# Substitutions in a minibinder directed at RadC

The target is a protein from Oscillospiraceae annotated as the DNA repair protein RadC, and the sequence used may represent one domain of it. The binder is an 84-residue minibinder.

Target sequence: MSVHDGHRERLRQRFLDQGLSGFAPVNALELLLFFTHRRCDTNEIAHRLLQRFGSFSGVLDAPYDALCGVEGMGPLSACLLKLVAACAGYYAADRARGGEAITSSAKAGAYLAPRFLGSRNEEVYLLLLDDRRRVLRCAKLFEGTVNAAPITVKKVVEEAVAANATGVILAHNHPGGLPLPSKDDRAATEKTAQALALIGVRLLDHIIVSDGEFTSMADSGLLPAAGP

Starting binder sequence: MSVRELMREFARIIARILRAIRAGRSAAEVFDLFEEAYRVVERMGRGGDEESRRAYRSSRRFLRSLLRPYVALQRPLNGRRAWR

Computed backbone of the complex, before any changes:
């Protein structure tokens, strides 16, 4: 029985007993890599990842191609690390789908902010709500380095109609920036609210996210007057 | 512009933010000042030396610590909102 078998079993059992709260970053990465590496020393790979990217979150935030460039990493292990970050947002959304109504900016922020974890690009999400403010759907409208406000308005209207939504909430992030609405954000919000009002849908809020924090345009008094 | 000059400009904008908040100026006006302060912080981050990186990190952290309570204060006391 190899020394790798004993170590892997011990680390796996530790996770099952205690979760990850007591794990050093290198051991958490080591454990993840067990699933893609059966017979090699994932500890060395984990150390290389941390040296290259600085932290556990830095590793998970790294681009797919950059992860593949680390000695010992390949397509499957890089995909796994990207999947871990994506699962956090997916899990949060799934829990909320059967949950309580989104009736405040605080609840909207709590629902939407986790969707941006691990994102290096500007992304736009639309939360589609029914009359009781329960979530019908949460759609990613855009991902990229440049805002496409005219395209975003069209997609917002399309999604609202398709979901039979009566209210929607916009969200987007400023990677590395501040969670505050720029002049451009405020202008795009007004244009979107006007378009939605024409079809009887309310823009309830616009949530601006950065580094796990958020600002509500509605709470800040910056949301344009709604139509009907 | 040197990091030292950028820090002085940052301090002047922070003073303007605090005055605007005390004066009860609109959220739009206060957010514009926060954005102006953030642009100075970004310029600190373009420096390649350790002093510039330290200034960038500390100024960014300070600006976020000021923004957070300001945002919290924007919530209406009586609960009236666009959510209706």
């Amino acid at each position: 029985m190899s020394v790798h078998d004993g170590h892997r079993e011990r680390l796996r059992q530790r996770f099952l007993d205690q979760g990850l709260s007591g794990f050093a970053p290198v051991n958490a990465l080591e454990l993840l890599l067990f699933f893609t590496h059966r017979r090699c020393d994932t500890n060395e790979i984990a150390h290389r990842l941390l040296q290259r990217f600085g932290s556990f979150s830095g590793v998970l935030d790294a681009p797919y191609d950059a992860l593949c460039g680390v000695e010992g990493m390949g397509p499957l292990s890089a995909c796994l690390l990207k999947l871990v970050a994506a699962c956090a947002g997916y899990y949060a959304a799934d829990r909320a789908r059967g949950g309580e109504a989104i009736t405040s900016s605080a609840k909207a922020g709590a629902y939407l902010a986790p969707r941006f974890l691990g994102s290096r690009n500007e992304e736009v999400y639309l939360l589609l709500l029914d009359d009781r403010r329960r979530v019908l759907r949460c759609a990613k409208l855009f991902e990229g380095t440049v805002n496409a406000a005219p395209i975003t308005v069209k997609k917002v209207v399309e999604e609202a109609v398709a979901a039979n939504a009566t209210g929607v909430i916009l969200a987007h992030n400023h990677p590395g920036g501040l969670p505050l609405p720029s002049k451009d954000d405020r202008a795009a919000t007004e244009k979107t609210a006007q378009a939605l009002a024409l079809i009887g849908v309310r823009l309830l809020d616009h949530i601006i996210v950065s580094d796990g924090e958020f600002t509500s345009m509605a709470d800040s008094g910056l949301l344009p007057a709604a139509g009907p | 512009m040197s990091v030292r000059e950028l820090m002085r400009e940052f301090a002047r904008i922070i003073a303007r933010i605090l005055r605007a908040i005390r004066a009860g100026r609109s959220a739009a006006e206060v957010f514009d000042l926060f954005e102006e302060a953030y642009r100075v912080v970004e310029r600190m981050g373009r420096g390649g030396d350790e002093e510039s990186r330290r200034a960038y990190r500390s100024s960014r952290r300070f600006l976020r610590s000021l923004l957070r309570p300001y945002v919290a204060l924007q919530r209406p006391l009586n609960g009236r909102r666009a959510w209706r």

The site on RadC includes a loop from Gly176 to Ser182, helical residues Lys183 and Arg186, strand residues Glu213 and Thr215, and the segment from Asp219 to Leu222. The binder's second and third helices cover this surface, while its tail reaches a patch around Ile102 to Ser105. Every residue numbered above 100 here belongs to the target, and the rest belong to the binder.

All structures, and all judgments of whether binding rises, falls or holds, come from computation rather than measurement. Each mutant is made from the best design so far and compared with it.

## Glu35 to Met and Arg84 to Phe

Following Glu35 to Met and Arg84 to Phe, the target is predicted to be bound about as well as by the starting design. Glu35 lies against the target's Ser182, whereas methionine turns to Leu178 and Leu180. At the tail, phenylalanine rests on Thr103, and the backbone hydrogen bond to Arg202 disappears. Gains and losses may cancel, and neither substitution is kept.

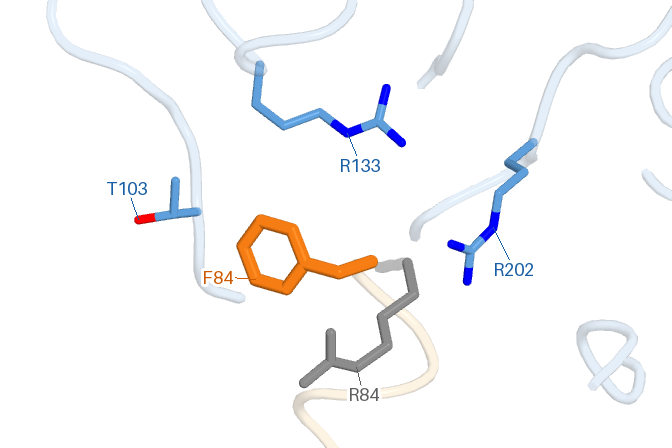
Arg84 to Phe near Thr103, Arg133 and Arg202, with the old side chain gray, the new one orange and target residues blue. Throughout, dashed lines are the polar contacts of just the one model drawn; the text counts only contacts that most of the models share.

## Leu67 to Lys and Arg81 to Gly

The model says that Leu67 to Lys with Arg81 to Gly greatly weakens the interface. In the third helix, Leu67 sits on the target's Pro179 and Leu180; lysine instead makes a salt bridge with Glu213 and a hydrogen bond to Thr215. Arg81 has no steady contact, and glycine only grazes Arg202. The binder shifts, and its Phe31 leaves Pro181 and Thr215. Lost nonpolar packing or a helix loosened by glycine could be responsible, and both substitutions are dropped.

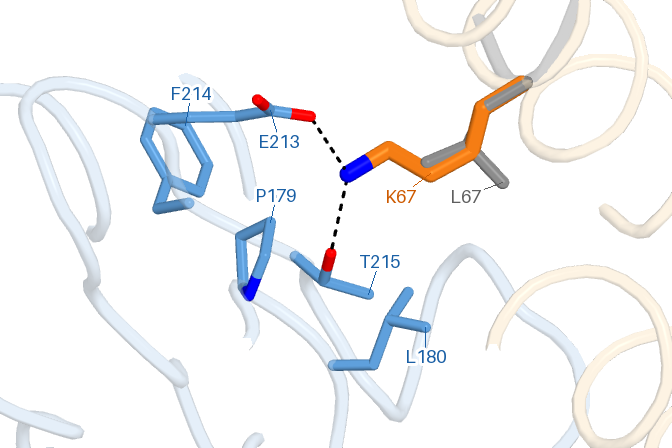
Leu67 to Lys near Pro179, Leu180, Glu213 and Thr215, with the old binder laid onto the new pose.

## Phe34 to Leu

The predicted outcome of Phe34 to Leu is a loss of binding. Both side chains reach from the second helix to the target's Leu180, but the smaller leucine probably covers it less fully. Elsewhere, Arg64 loses a hydrogen bond to Ser210 and Gln74 leaves Ser220. Phenylalanine stays.

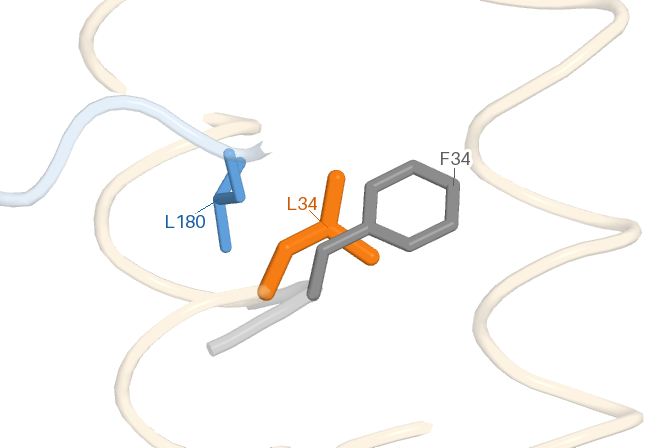
Phe34 to Leu beside the target's Leu180.

## Gln74 to Ala and Arg81 to Leu

As a result of Gln74 to Ala and Arg81 to Leu, predicted affinity falls. Gln74 lies against the target's Ser220, while the short alanine scarcely reaches Asp219, and the binder's Ala27 also leaves Ser220. Leu81 merely brushes Ala226. Uncovering Ser220 is a plausible cause, although the substitutions are not tested separately. Neither is retained.

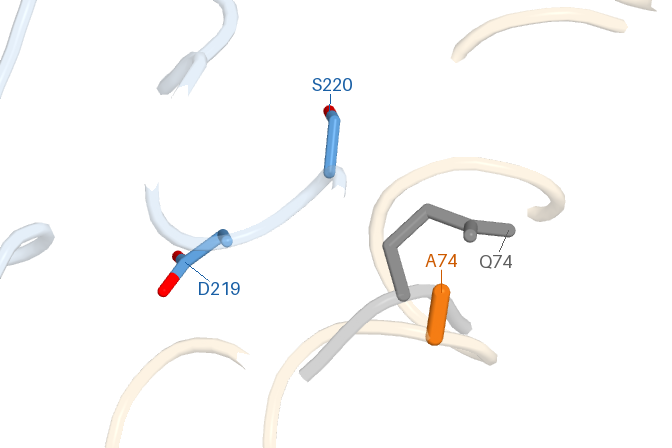
Gln74 to Ala beside the target's Asp219 and Ser220.

## Tyr38 to Glu

The Tyr38 to Glu mutant looks, in the model, like neither a better nor a worse binder. Tyrosine hydrogen-bonds to the target's Gly176 backbone and lies over Gly177 and Leu178. Glutamate still touches Leu178 and bonds to that residue's backbone instead. The loop apparently accepts either arrangement, and the starting design remains the best so far.

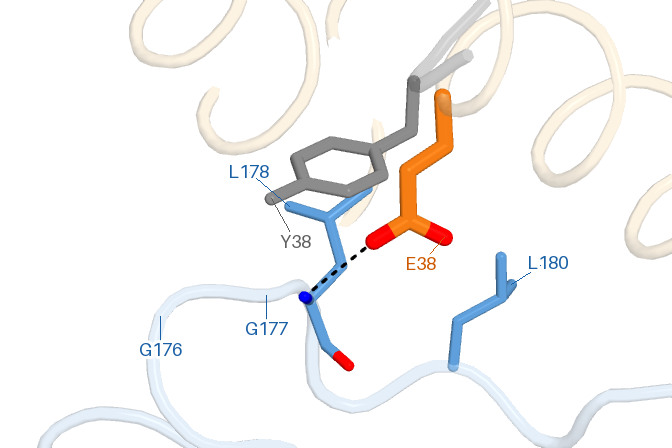
Tyr38 to Glu beside the target's Gly176, Gly177, Leu178 and Leu180.

## Ala27 to Pro and Arg64 to Leu

Following Ala27 to Pro and Arg64 to Leu, the target is expected to be bound more tightly. Position 27 moves from the target's Ser220 and Leu222 to Gly221. Arg64 gives up hydrogen bonds to Gly177 and Ser210 and a salt bridge with Glu213, and leucine settles on Leu178 and Pro179. Meanwhile, the binder's Glu35 gains a hydrogen bond to the Lys183 backbone and a salt bridge with Arg186.

Burying nonpolar surface may be worth more here than polar bonds that compete with water, though neither substitution can be credited alone. Both are carried forward in the new best design.

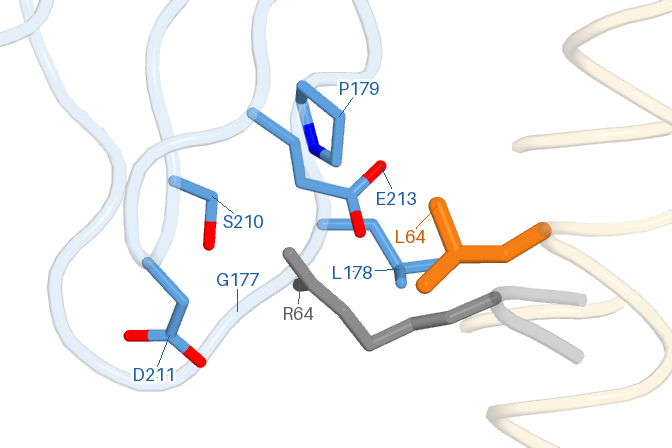
Arg64 to Leu among the target's Gly177, Leu178, Pro179, Ser210 and Glu213.

## Arg75 to Lys

The model indicates that Arg75 to Lys leaves the strength of the interface essentially intact. Lysine preserves the packing and the backbone-to-backbone hydrogen bond with the target's Asp219, but not the salt bridge, which therefore seems to contribute little. Arginine is retained.

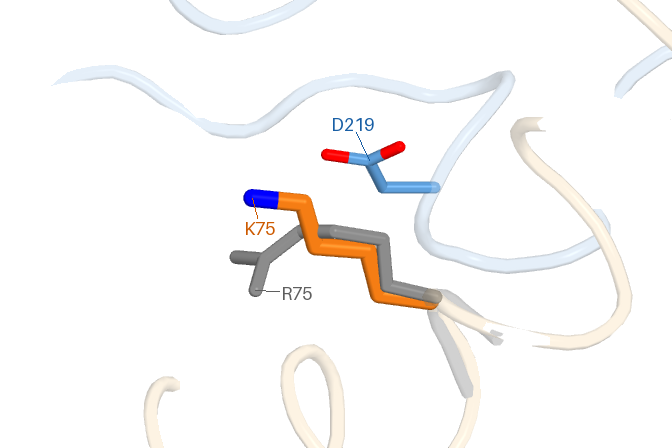
Arg75 to Lys beside the target's Asp219.

## Asn78 to Tyr

The computed outcome of Asn78 to Tyr is a gain in binding. Both residues lie against the target's Gly221, but glycine leaves its backbone exposed, and a flat aromatic ring may cover it better. The binder's Arg81 and Arg84 also gain backbone hydrogen bonds to Arg202, suggesting a better seated tail. Tyr78 joins Pro27 and Leu64 in the best design so far.

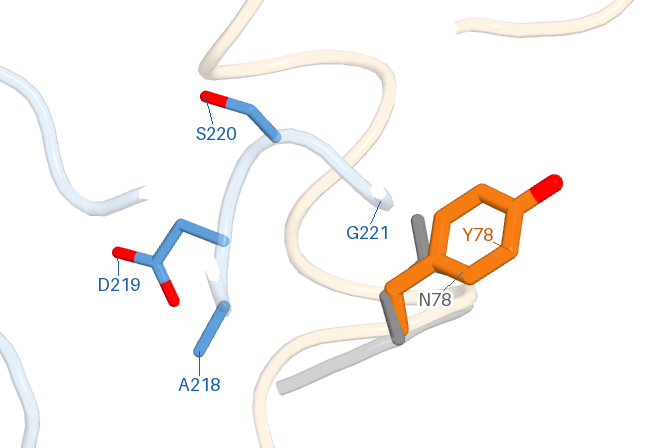
Asn78 to Tyr beside the target's Ala218, Asp219, Ser220 and Gly221.

## Leu67 to Arg

As a result of Leu67 to Arg, affinity is predicted to drop. Arginine still touches the target's Leu180 and adds a salt bridge with Glu213 and hydrogen bonds to Thr215 and the Phe214 backbone. However, the binder's Phe31 loses Leu180. As with the earlier lysine, the new polar bonds may not repay the cost of placing a charge beside a nonpolar patch. Leucine stays.

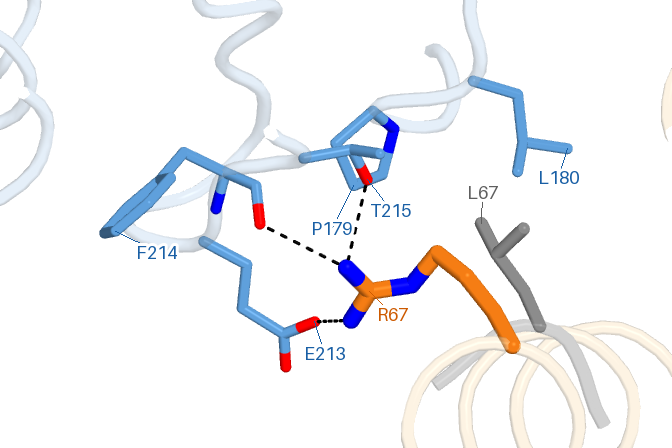
Leu67 to Arg among the target's Pro179, Leu180, Glu213, Phe214 and Thr215.

## Arg60 to Phe

The Arg60 to Phe mutant appears comparable in predicted binding to the best design so far. Arginine touches the target's Leu178, hydrogen-bonds to the Gly177 backbone and pairs with Asp211. Phenylalanine lies over Gly177 and Leu178, while the binder's Tyr38 loses Gly177. Packing seems to replace the polar bonds evenly, and the substitution is not adopted.

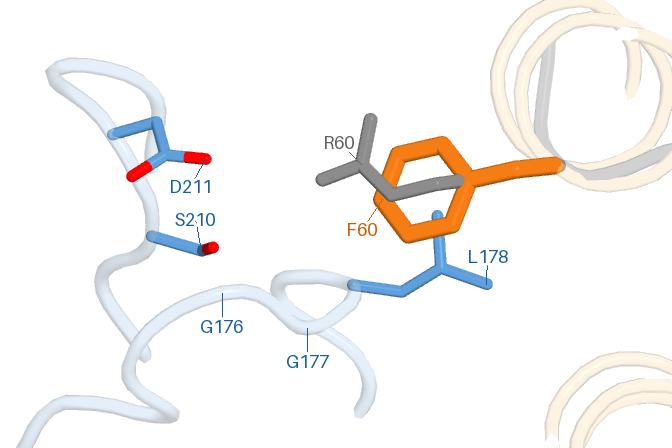
Arg60 to Phe near the target's Gly177, Leu178 and Asp211.

## Asp32 to Asn and Arg68 to Leu

Following Asp32 to Asn and Arg68 to Leu, the target should be bound about as well as before, according to the model. Asparagine stays against the target's Lys183 and replaces the salt bridge to Arg186 with a hydrogen bond. Leu68 rests on Glu213, with which arginine forms a salt bridge. The binder's Leu67 and Val71 gain packing on Thr215, which may compensate for the lost charge pairs. Neither substitution is kept.

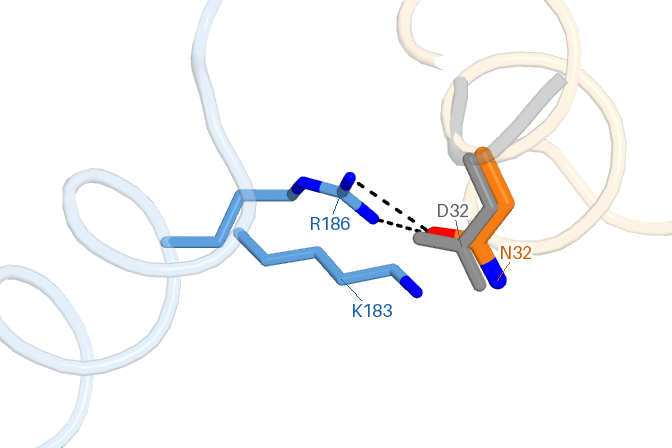
Asp32 to Asn beside the target's Lys183 and Arg186.

## Ala28 to Tyr and Val71 to Asn

The model says that Ala28 to Tyr with Val71 to Asn weakens the interface. The Ala28 backbone hydrogen-bonds to the target's Arg186, whereas tyrosine lies against Arg186 and Leu222 and bonds to the Leu222 backbone. Position 71 exchanges packing on Asp219 for hydrogen bonds to Thr215 and Ser220. These contacts do not readily explain the result, and both substitutions are discarded.

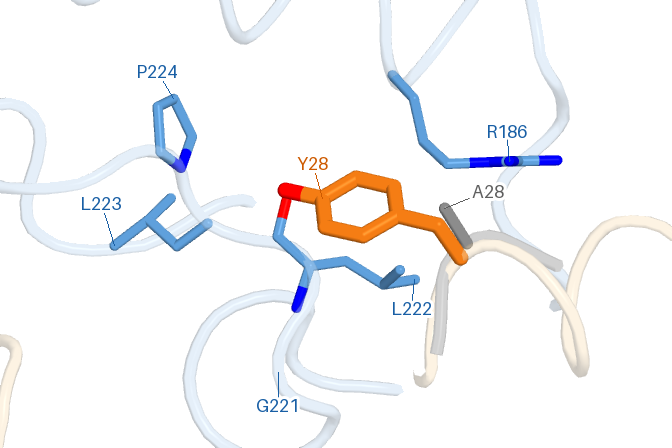
Ala28 to Tyr near the target's Arg186, Gly221 and Leu222.

## Arg75 to Lys in the Tyr78 background

The predicted outcome of Arg75 to Lys, now with Tyr78 present, is no real change in binding. Again only the salt bridge with the target's Asp219 goes, while the packing and backbone hydrogen bond persist. The best design so far is unchanged.

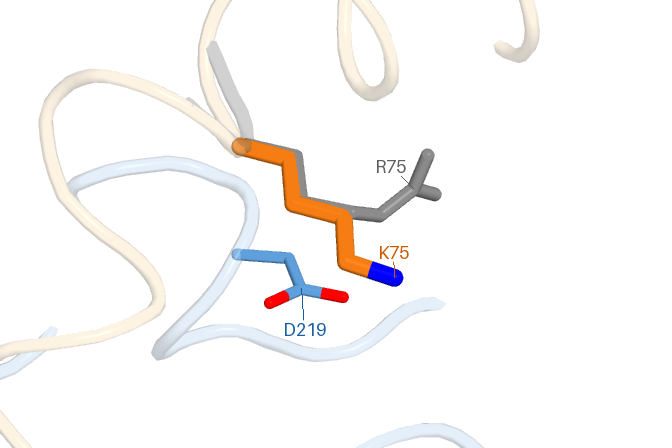
Arg75 to Lys next to the target's Asp219.

## Tyr38 to Leu and Trp83 to Thr

As a result of Tyr38 to Leu and Trp83 to Thr, predicted affinity falls sharply. Leu38 keeps the target's Leu178 and exchanges Gly177 for Leu180. Trp83 lies against Ile102 to Ser105, Ile169 and Leu204 and hydrogen-bonds to Ser105, but threonine holds no steady contact, and the binder's Ala82 loses its backbone bond to Arg202. Since position 38 tolerates glutamate, removal of the large tryptophan is the likelier cause, although it is not isolated. Both substitutions are rejected.

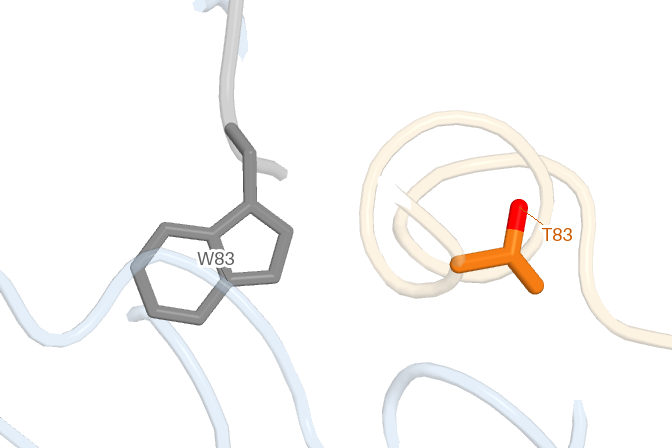
Trp83 to Thr, with the old binder laid onto the new pose and no target residue close enough to be drawn.

## Phe34 to Glu and Glu35 to Leu

The Phe34 to Glu and Glu35 to Leu mutant looks like a far worse binder in the model, which cannot place it on the target with confidence. Its new contacts are therefore unknown. The substitutions put a charge where phenylalanine covers the target's Leu180 and remove the glutamate that engages Ser182, Lys183 and Arg186. Either change could matter, and neither is kept.

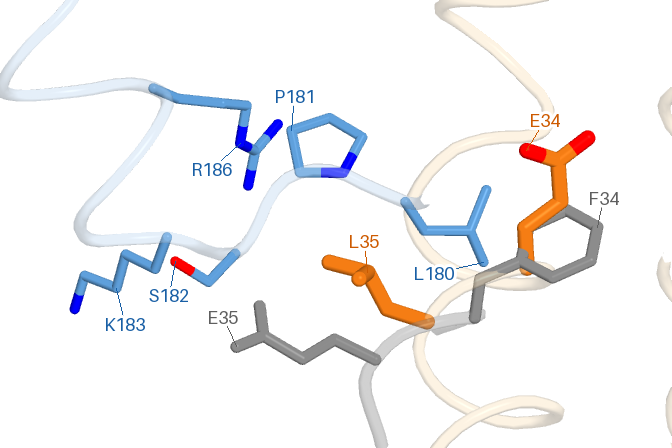
Phe34 to Glu and Glu35 to Leu, shown with the target's Leu180, Ser182, Lys183 and Arg186.

## The resulting design

The best design overall carries Ala27 to Pro, Arg64 to Leu and Asn78 to Tyr. It is predicted to bind far better than the starting design, and its interface is modelled with confidence.

Final binder sequence: MSVRELMREFARIIARILRAIRAGRSPAEVFDLFEEAYRVVERMGRGGDEESRRAYRSSRRFLLSLLRPYVALQRPLYGRRAWR

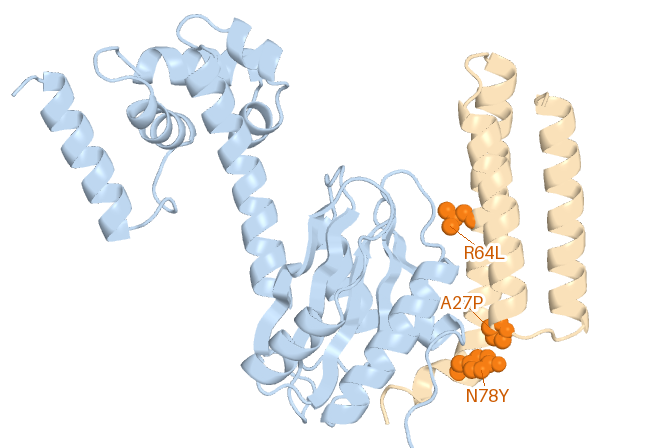
The final complex, with the target pale blue, the binder pale orange and side chains that differ from the start as orange spheres.

## What RadC asks of a binder

The predictions favor nonpolar cover for the target's Leu178 to Pro181, supplied by the binder's Phe31, Phe34, Leu63, Leu64 and Leu67. They favor tyrosine at position 78 against Gly221, with Pro27 nearby, although Pro27 and Leu64 are supported only as a pair. Evidence from double mutants also supports keeping tryptophan at 83 against the patch around Ile102, and glutamine at 74 against Ser220.

Positions 38, 60 and 75 accept some variation, and the salt bridges from 32, 60, 68 and 75 appear dispensable in the mutants tried. Glu35 is prudently kept facing Lys183 and Arg186. The predictions discourage a smaller or charged residue at 34, a positive charge at 67 and a small residue at 83, and they give no reason to trade the central nonpolar packing for additional polar bonds.